Side-chain chemistry at a nanobody interface with type-4 uracil-DNA glycosylase

A surface that mixes hydrophobic side chains with acids and lysines poses a double problem: a binder must cover the nonpolar groups while leaving the neighboring charges either solvated or suitably paired. The site considered here, on a type-4 uracil-DNA glycosylase from Bacillota, is such a surface.

Target sequence: MKEQELQKLNNKILEEHKDKEIVLGDGTVDSSIILVGEAPGANEVKLKKPFVGQAGKHLEEFLDILELQRKELYITNTVKFRPTRISKKTGRKINRAPSKKAIESFKEYLLTEIDIIKPDFIVTLGNIPLKTLVEDSNVKIGELHGKLQKVCINNKEYILFPLYHPAAVIYRKELKEVYYNDLYKLKEVLKKKVY

Starting nanobody: QVQLQESGGGLVQAGGSLRLSCAASGYTFSIIKTGWYRQAPGKEREFVAAILRRGLTFYADSVKGRFTISRDNAKNTVYLQMNSLKPEDTAVYYCAALVLPDSIKEYWGQGTQVTVSS

All structures and changes in binding described here are predictions of a computational model, not experimental observations. Residues are numbered sequentially along each chain, without an antibody numbering scheme. Each candidate edits the binder and is compared with the running best, initially the starting nanobody.

(1) Leucine 52 to tyrosine and phenylalanine 58 to arginine alter two CDR2 residues, the first lying against target Ser32, Asp120 and Phe121, the second against target Leu68, Leu190 and Lys191. The candidate is strongly disfavored by the calculation. No reliable complex emerges, so crowding at position 52 and charge burial at 58 remain conjectures.

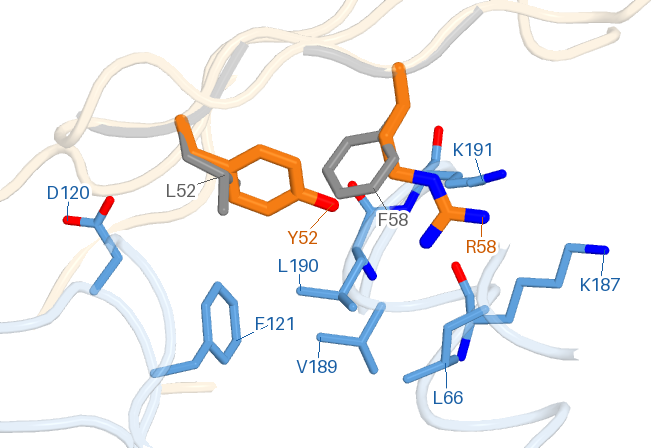
Leucine 52 to tyrosine and phenylalanine 58 to arginine, overlaid on the earlier pose near target Phe121 and Leu190, with old side chains gray, new ones orange and target residues blue. The close-ups each come from a single predicted structure, whose polar contacts are dashed; the description keeps to bonds found in a majority of the models.

(2) Leucine 52 to glutamine changes the same contact with target Ser32, Asp120 and Phe121, while serine 103 to tryptophan replaces a CDR3 residue that grazes target Lys150. The calculation heavily disfavors the pair. The binder cannot be placed with confidence; an amide may be costly to desolvate beside target Phe121, but the tryptophan could also contribute.

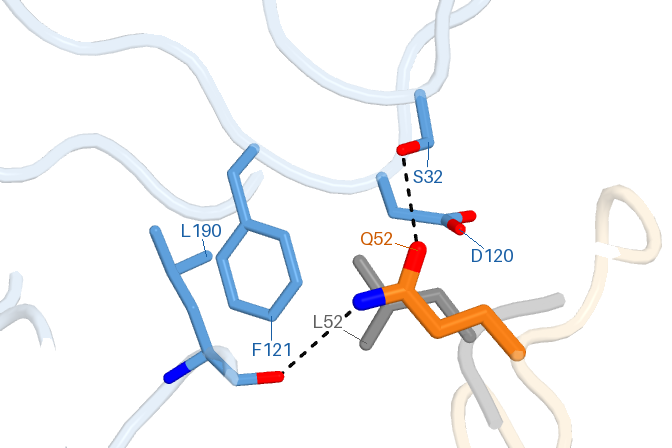
Leucine 52 to glutamine, beside target Ser32, Asp120 and Phe121.

(3) Arginine 54 to histidine replaces a CDR2 residue that forms a salt bridge with target Asp30 and hydrogen-bonds to the target backbone at Val29 and Ile117. This edit is disfavored. Histidine bonds to the backbone of target Lys118 instead and keeps its own main-chain bond to target Asp120, but is probably too short and too weakly charged to substitute for arginine.

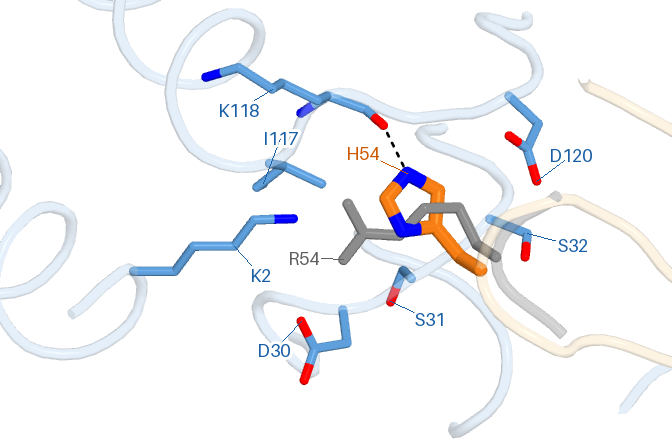
Arginine 54 to histidine, among target Asp30, Ile117, Lys118 and Asp120.

(4) Leucine 52 to phenylalanine, next to target Phe121, accompanies leucine 100 to asparagine, at a CDR3 position resting on target Lys150, Glu157, Tyr158 and Ile159. Together they are strongly disfavored, and the model finds no dependable arrangement. Since phenylalanine preserves hydrophobicity, shape may matter at position 52, although the loss of binder Leu100 confounds that reading.

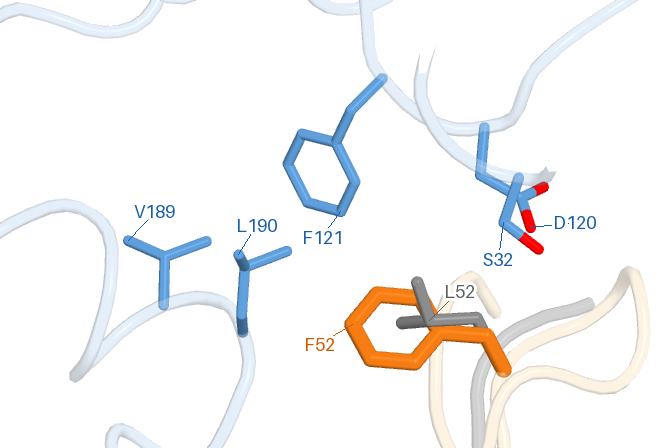
Leucine 52 to phenylalanine, near target Asp120, Phe121 and Leu190.

(5) Lysine 33 to valine removes a CDR1 hydrogen bond to the backbone of target Val189, and leucine 52 to tyrosine enlarges the residue against target Ser32, Asp120 and Phe121. This candidate is disfavored by a wide margin. Its geometry is uncertain, as with every replacement of binder Leu52 so far, which implicates that position without isolating it.

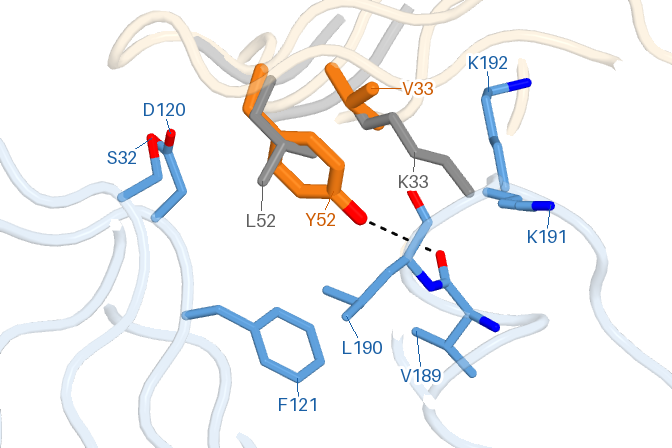
Leucine 52 to tyrosine and lysine 33 to valine, with target Phe121, Val189 and Leu190.

(6) Arginine 53 to glycine deletes a CDR2 side chain that forms a salt bridge with target Asp120. The calculation favors the edit, and this candidate becomes the running best. The main-chain hydrogen bond to Asp120 survives, binder Arg54 gains contact with target Ser31 and Pro119, and the backbone of binder Leu56 bonds to target Ser32. Glycine plausibly lets the loop settle in a way that outweighs the lost ion pair.

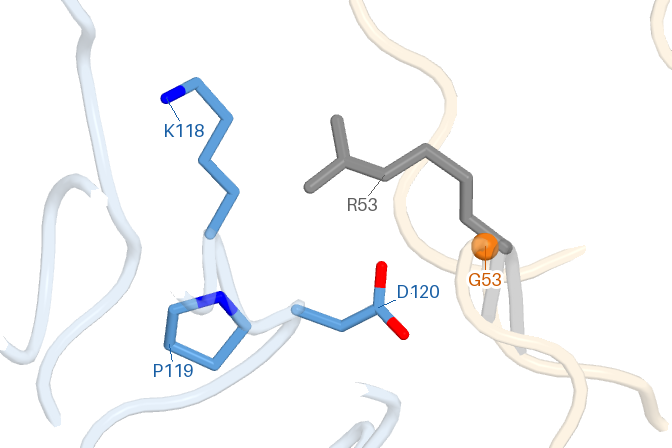
Arginine 53 to glycine, beside target Lys118, Pro119 and Asp120.

(7) Alanine 50 to glycine and leucine 56 to phenylalanine both fall in CDR2. The alanine only brushes target Leu190 and Lys191, whereas the leucine fits against target Ser32, Ile33, Leu68 and Glu72. The combination is strongly disfavored. Glycine makes no lasting contact, and phenylalanine keeps only Leu68 and Glu72, suggesting that the ring fits poorly where leucine sat. New contacts with target Lys193 elsewhere evidently do not compensate.

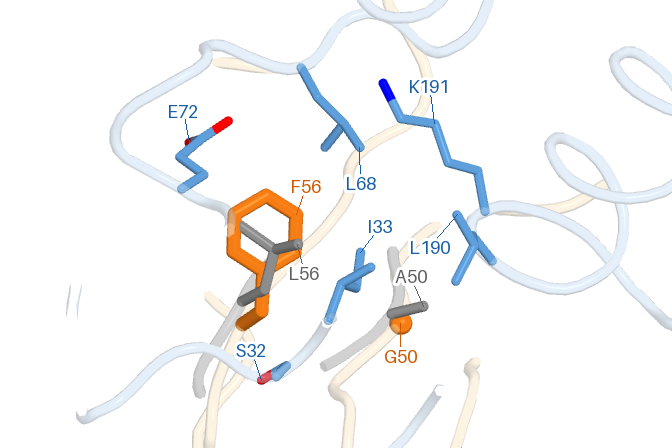
Leucine 56 to phenylalanine and alanine 50 to glycine, with target Ser32, Leu68, Glu72 and Leu190.

(8) Leucine 56 to proline alone changes the residue that spans target Ser32, Ile33, Leu68 and Glu72. It is sharply disfavored by the calculation. Proline reaches only Leu68, and the main-chain bond to Ser32 passes to binder Gly55. Its short ring and missing amide hydrogen probably spoil both packing and loop geometry.

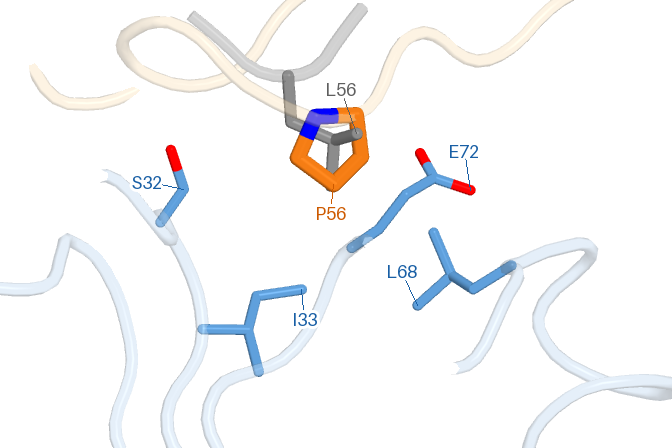
Leucine 56 to proline, facing target Ser32, Ile33, Leu68 and Glu72.

(9) Arginine 54 to leucine removes the partner of target Asp30, and leucine 100 to tryptophan enlarges the residue on target Lys150, Glu157, Tyr158 and Ile159. The calculation strongly disfavors this candidate. The salt bridge disappears, tryptophan retains only Lys150 and Ile159, and binder Asp102 loses its main-chain bond to Lys150. Either loop could account for the result.

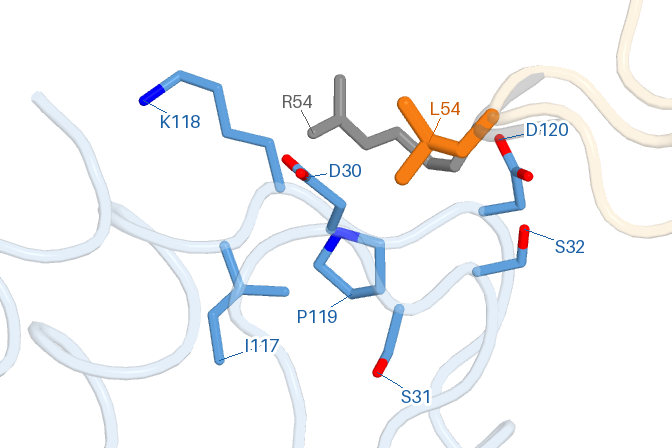
Arginine 54 to leucine, near target Asp30, Ser32, Pro119 and Asp120.

(10) Serine 30 to threonine and isoleucine 32 to asparagine modify CDR1, where the serine skims target Lys156 and the isoleucine meets target Asp120, Phe121 and Ile159. The calculation is essentially indifferent, and the running best stands. Threonine remains peripheral, while asparagine keeps Ile159 and hydrogen-bonds to the backbone of Asp120, perhaps offsetting the packing it surrenders.

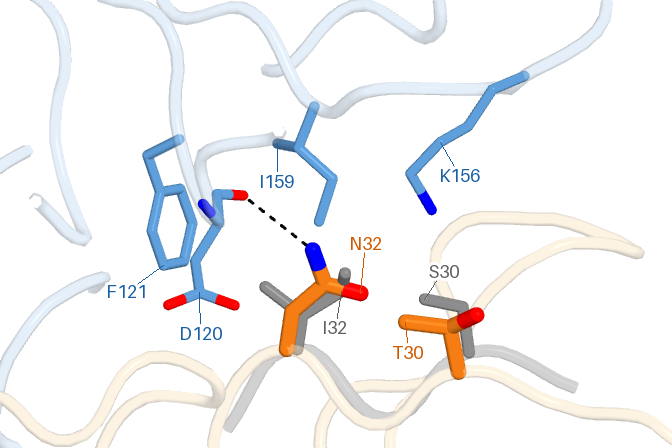
Isoleucine 32 to asparagine and serine 30 to threonine, with target Asp120, Phe121, Lys156 and Ile159.

(11) Arginine 54 to lysine exchanges the cation paired with target Asp30, and proline 101 to leucine alters a CDR3 residue that scarcely reaches target Glu157. The pair is favored, and both edits enter the running best. Lysine lies against Asp30 without a salt bridge and hydrogen-bonds to the target backbone at Val29 and Ile117; leucine merely grazes target Lys150. The ammonium group may suit those carbonyls, or removing proline may relax CDR3.

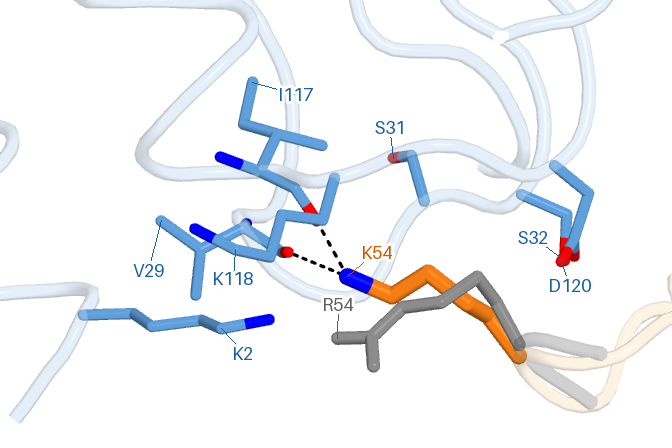
Arginine 54 to lysine, among target Val29, Ser32, Ile117 and Asp120.

(12) Leucine 100 to valine shortens the side chain on target Lys150, Glu157, Tyr158 and Ile159, while aspartate 102 to glycine trims a residue whose backbone bonds to Lys150. Favored by the calculation, this candidate becomes the running best. Valine gives up only Tyr158, and glycine adds a main-chain bond to Glu157. Greater flexibility and removal of an acid near that glutamate are plausible causes, though the edits cannot be separated.

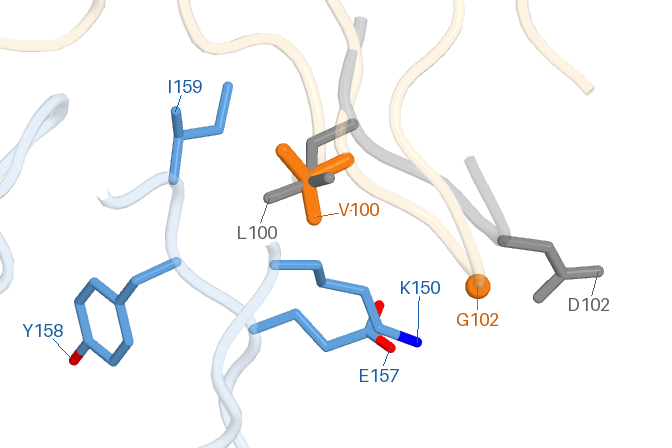
Leucine 100 to valine and aspartate 102 to glycine, against target Lys150, Glu157 and Ile159.

(13) Alanine 97 to asparagine concerns a CDR3 residue in marginal contact with target Val194. The edit is disfavored. Asparagine makes no persistent contact with the target, and the interface offers no clear explanation.

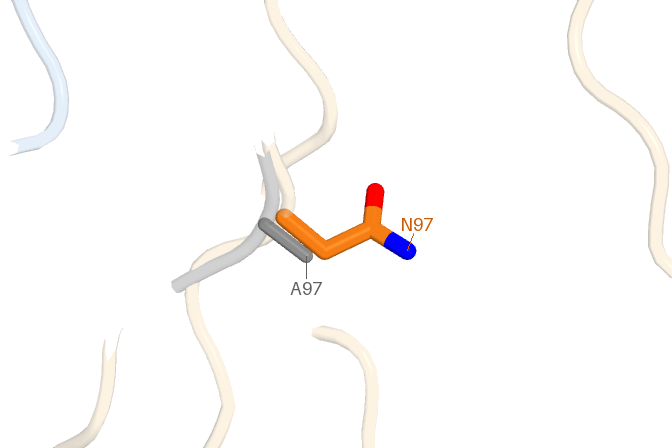
Alanine 97 to asparagine, with no target residue near enough to be drawn.

(14) Alanine 97 to tyrosine, at the fringe of target Val194, comes with glycine 102 to serine, where the binder backbone bonds to target Lys150 and Glu157. The calculation disfavors the candidate. Tyrosine finds no stable partner on the target, and serine loses the bond to Glu157. Aspartate also lacks that bond, so it may require a conformation most accessible to glycine.

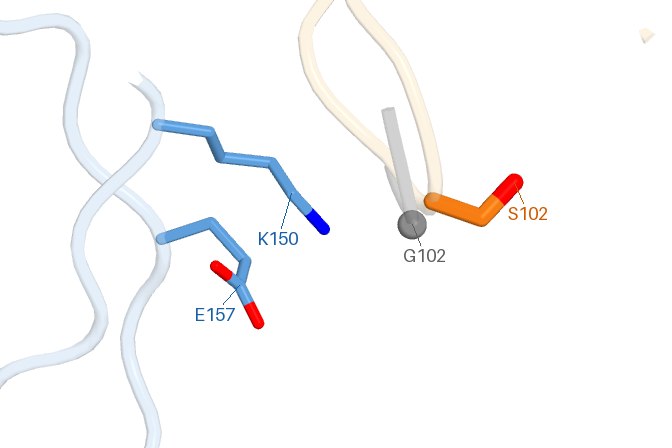
Glycine 102 to serine, beside target Lys150 and Glu157.

(15) Leucine 56 to serine and leucine 98 to alanine shrink a CDR2 residue on target Ser32, Ile33 and Glu72 and a CDR3 residue on target Ile159, Val194 and Tyr195. The result is heavily disfavored. Serine hydrogen-bonds to Ser32 and Glu72, while alanine touches only Val194. The new polar bonds apparently cannot repay the nonpolar packing lost across both positions.

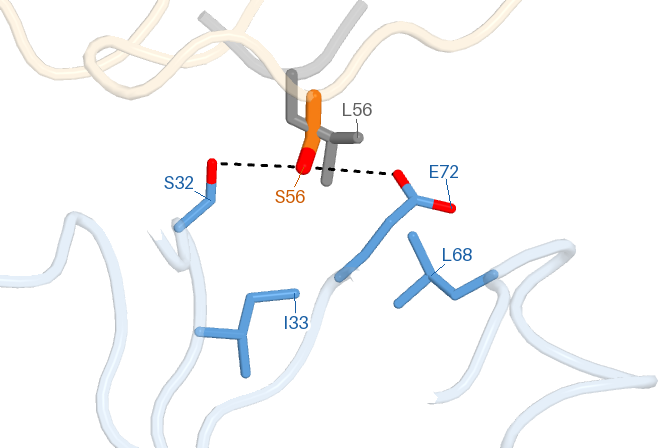
Leucine 56 to serine, near target Ser32, Ile33 and Glu72.

(16) Leucine 52 to glutamate and phenylalanine 58 to asparagine replace the residues covering, respectively, target Ser32, Asp120 and Phe121 and target Leu68, Leu190 and Lys191. They are strongly disfavored by the calculation. No trustworthy complex is available to inspect, but repulsion from Asp120 and loss of hydrophobic cover are reasonable suspects.

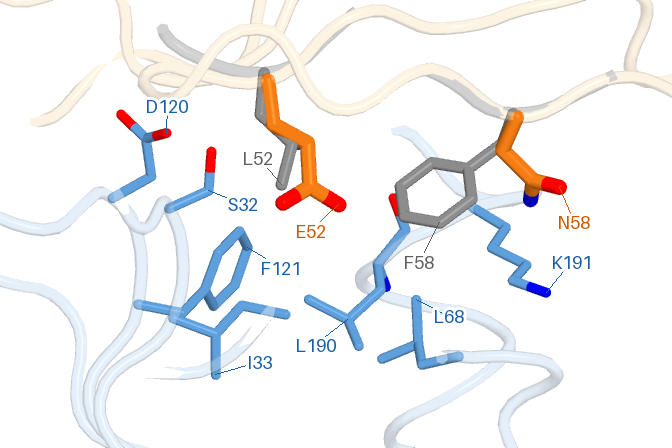
Leucine 52 to glutamate and phenylalanine 58 to asparagine, overlaid on the earlier pose near target Leu68, Asp120, Phe121 and Leu190.

(17) Phenylalanine 58 to leucine reduces the side chain against target Leu68, Leu190 and Lys191, and serine 103 to lysine changes a residue bordering target Lys150. This combination is disfavored. Leucine no longer reaches Leu68, and the new lysine stays in slight contact with Lys150. Reduced packing is a likely cost, possibly compounded by the proximity of like charges.

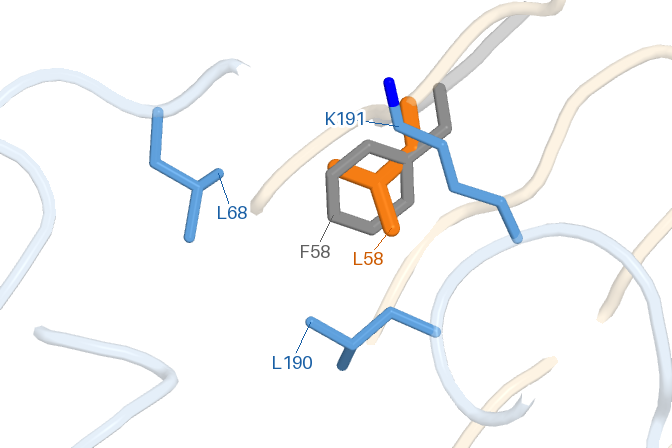
Phenylalanine 58 to leucine, with target Leu68, Leu190 and Lys191.

(18) Leucine 98 to phenylalanine enlarges the residue on target Ile159, Val194 and Tyr195, and glycine 102 to tyrosine adds a ring where the backbone bonds to target Lys150 and Glu157. The calculation disfavors them by a large margin. Although phenylalanine gains target Phe121, tyrosine loses the bond to Glu157, and binder Ile32 and Ile104 lose target Asp120 and Leu148, respectively. The added bulk may displace neighboring residues.

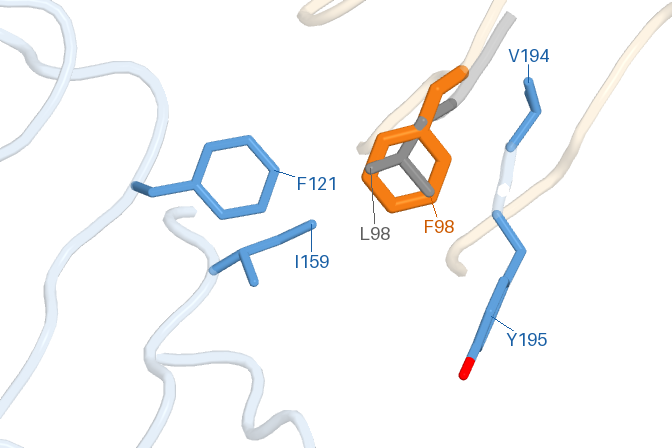
Leucine 98 to phenylalanine, among target Phe121, Ile159, Val194 and Tyr195.

The best design overall is candidate 12, which the calculation strongly favors over the starting nanobody. It carries arginine 53 to glycine, arginine 54 to lysine, leucine 100 to valine, proline 101 to leucine and aspartate 102 to glycine.

Final sequence: QVQLQESGGGLVQAGGSLRLSCAASGYTFSIIKTGWYRQAPGKEREFVAAILGKGLTFYADSVKGRFTISRDNAKNTVYLQMNSLKPEDTAVYYCAALVVLGSIKEYWGQGTQVTVSS

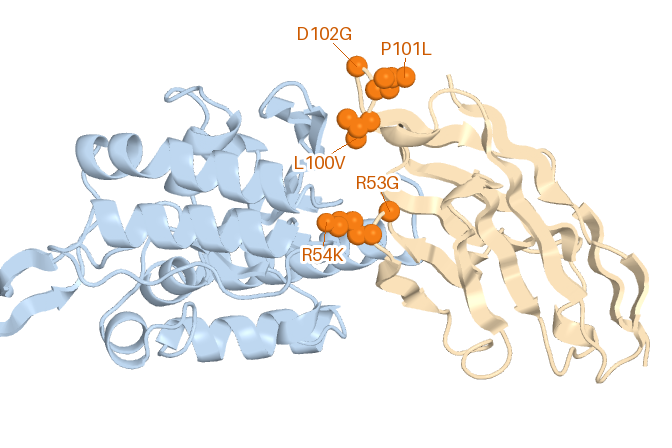
The whole final complex, with the target pale blue, the binder pale orange and side chains that differ from the start as orange spheres.

The predictions favor a binder whose hydrophobic residues are closely matched in size to this site. In CDR2 these are Leu52 against target Phe121, Leu56 against target Ile33, and Phe58 across target Leu68 and Leu190; in CDR3, Leu98 and Val100 gather around target Ile159. Of these, only position 56 is edited alone, so the other preferences are inferred from paired edits.

Around this core, the predictions favor a long cation at binder position 54, with lysine donating hydrogen bonds to the target backbone, and glycines at 53 and 102, whose main chains bond to target Asp120 and to target Lys150 and Glu157, respectively. Binder position 97 is best left as alanine, whereas 30 and 32 tolerate the polar pair tried. The changes to avoid, on the computed evidence, are aromatic or polar replacements at 52, 56 and 100, proline at 56, loss of the ring at 58 or the charge at 54, resizing at 98, and a side chain at 102.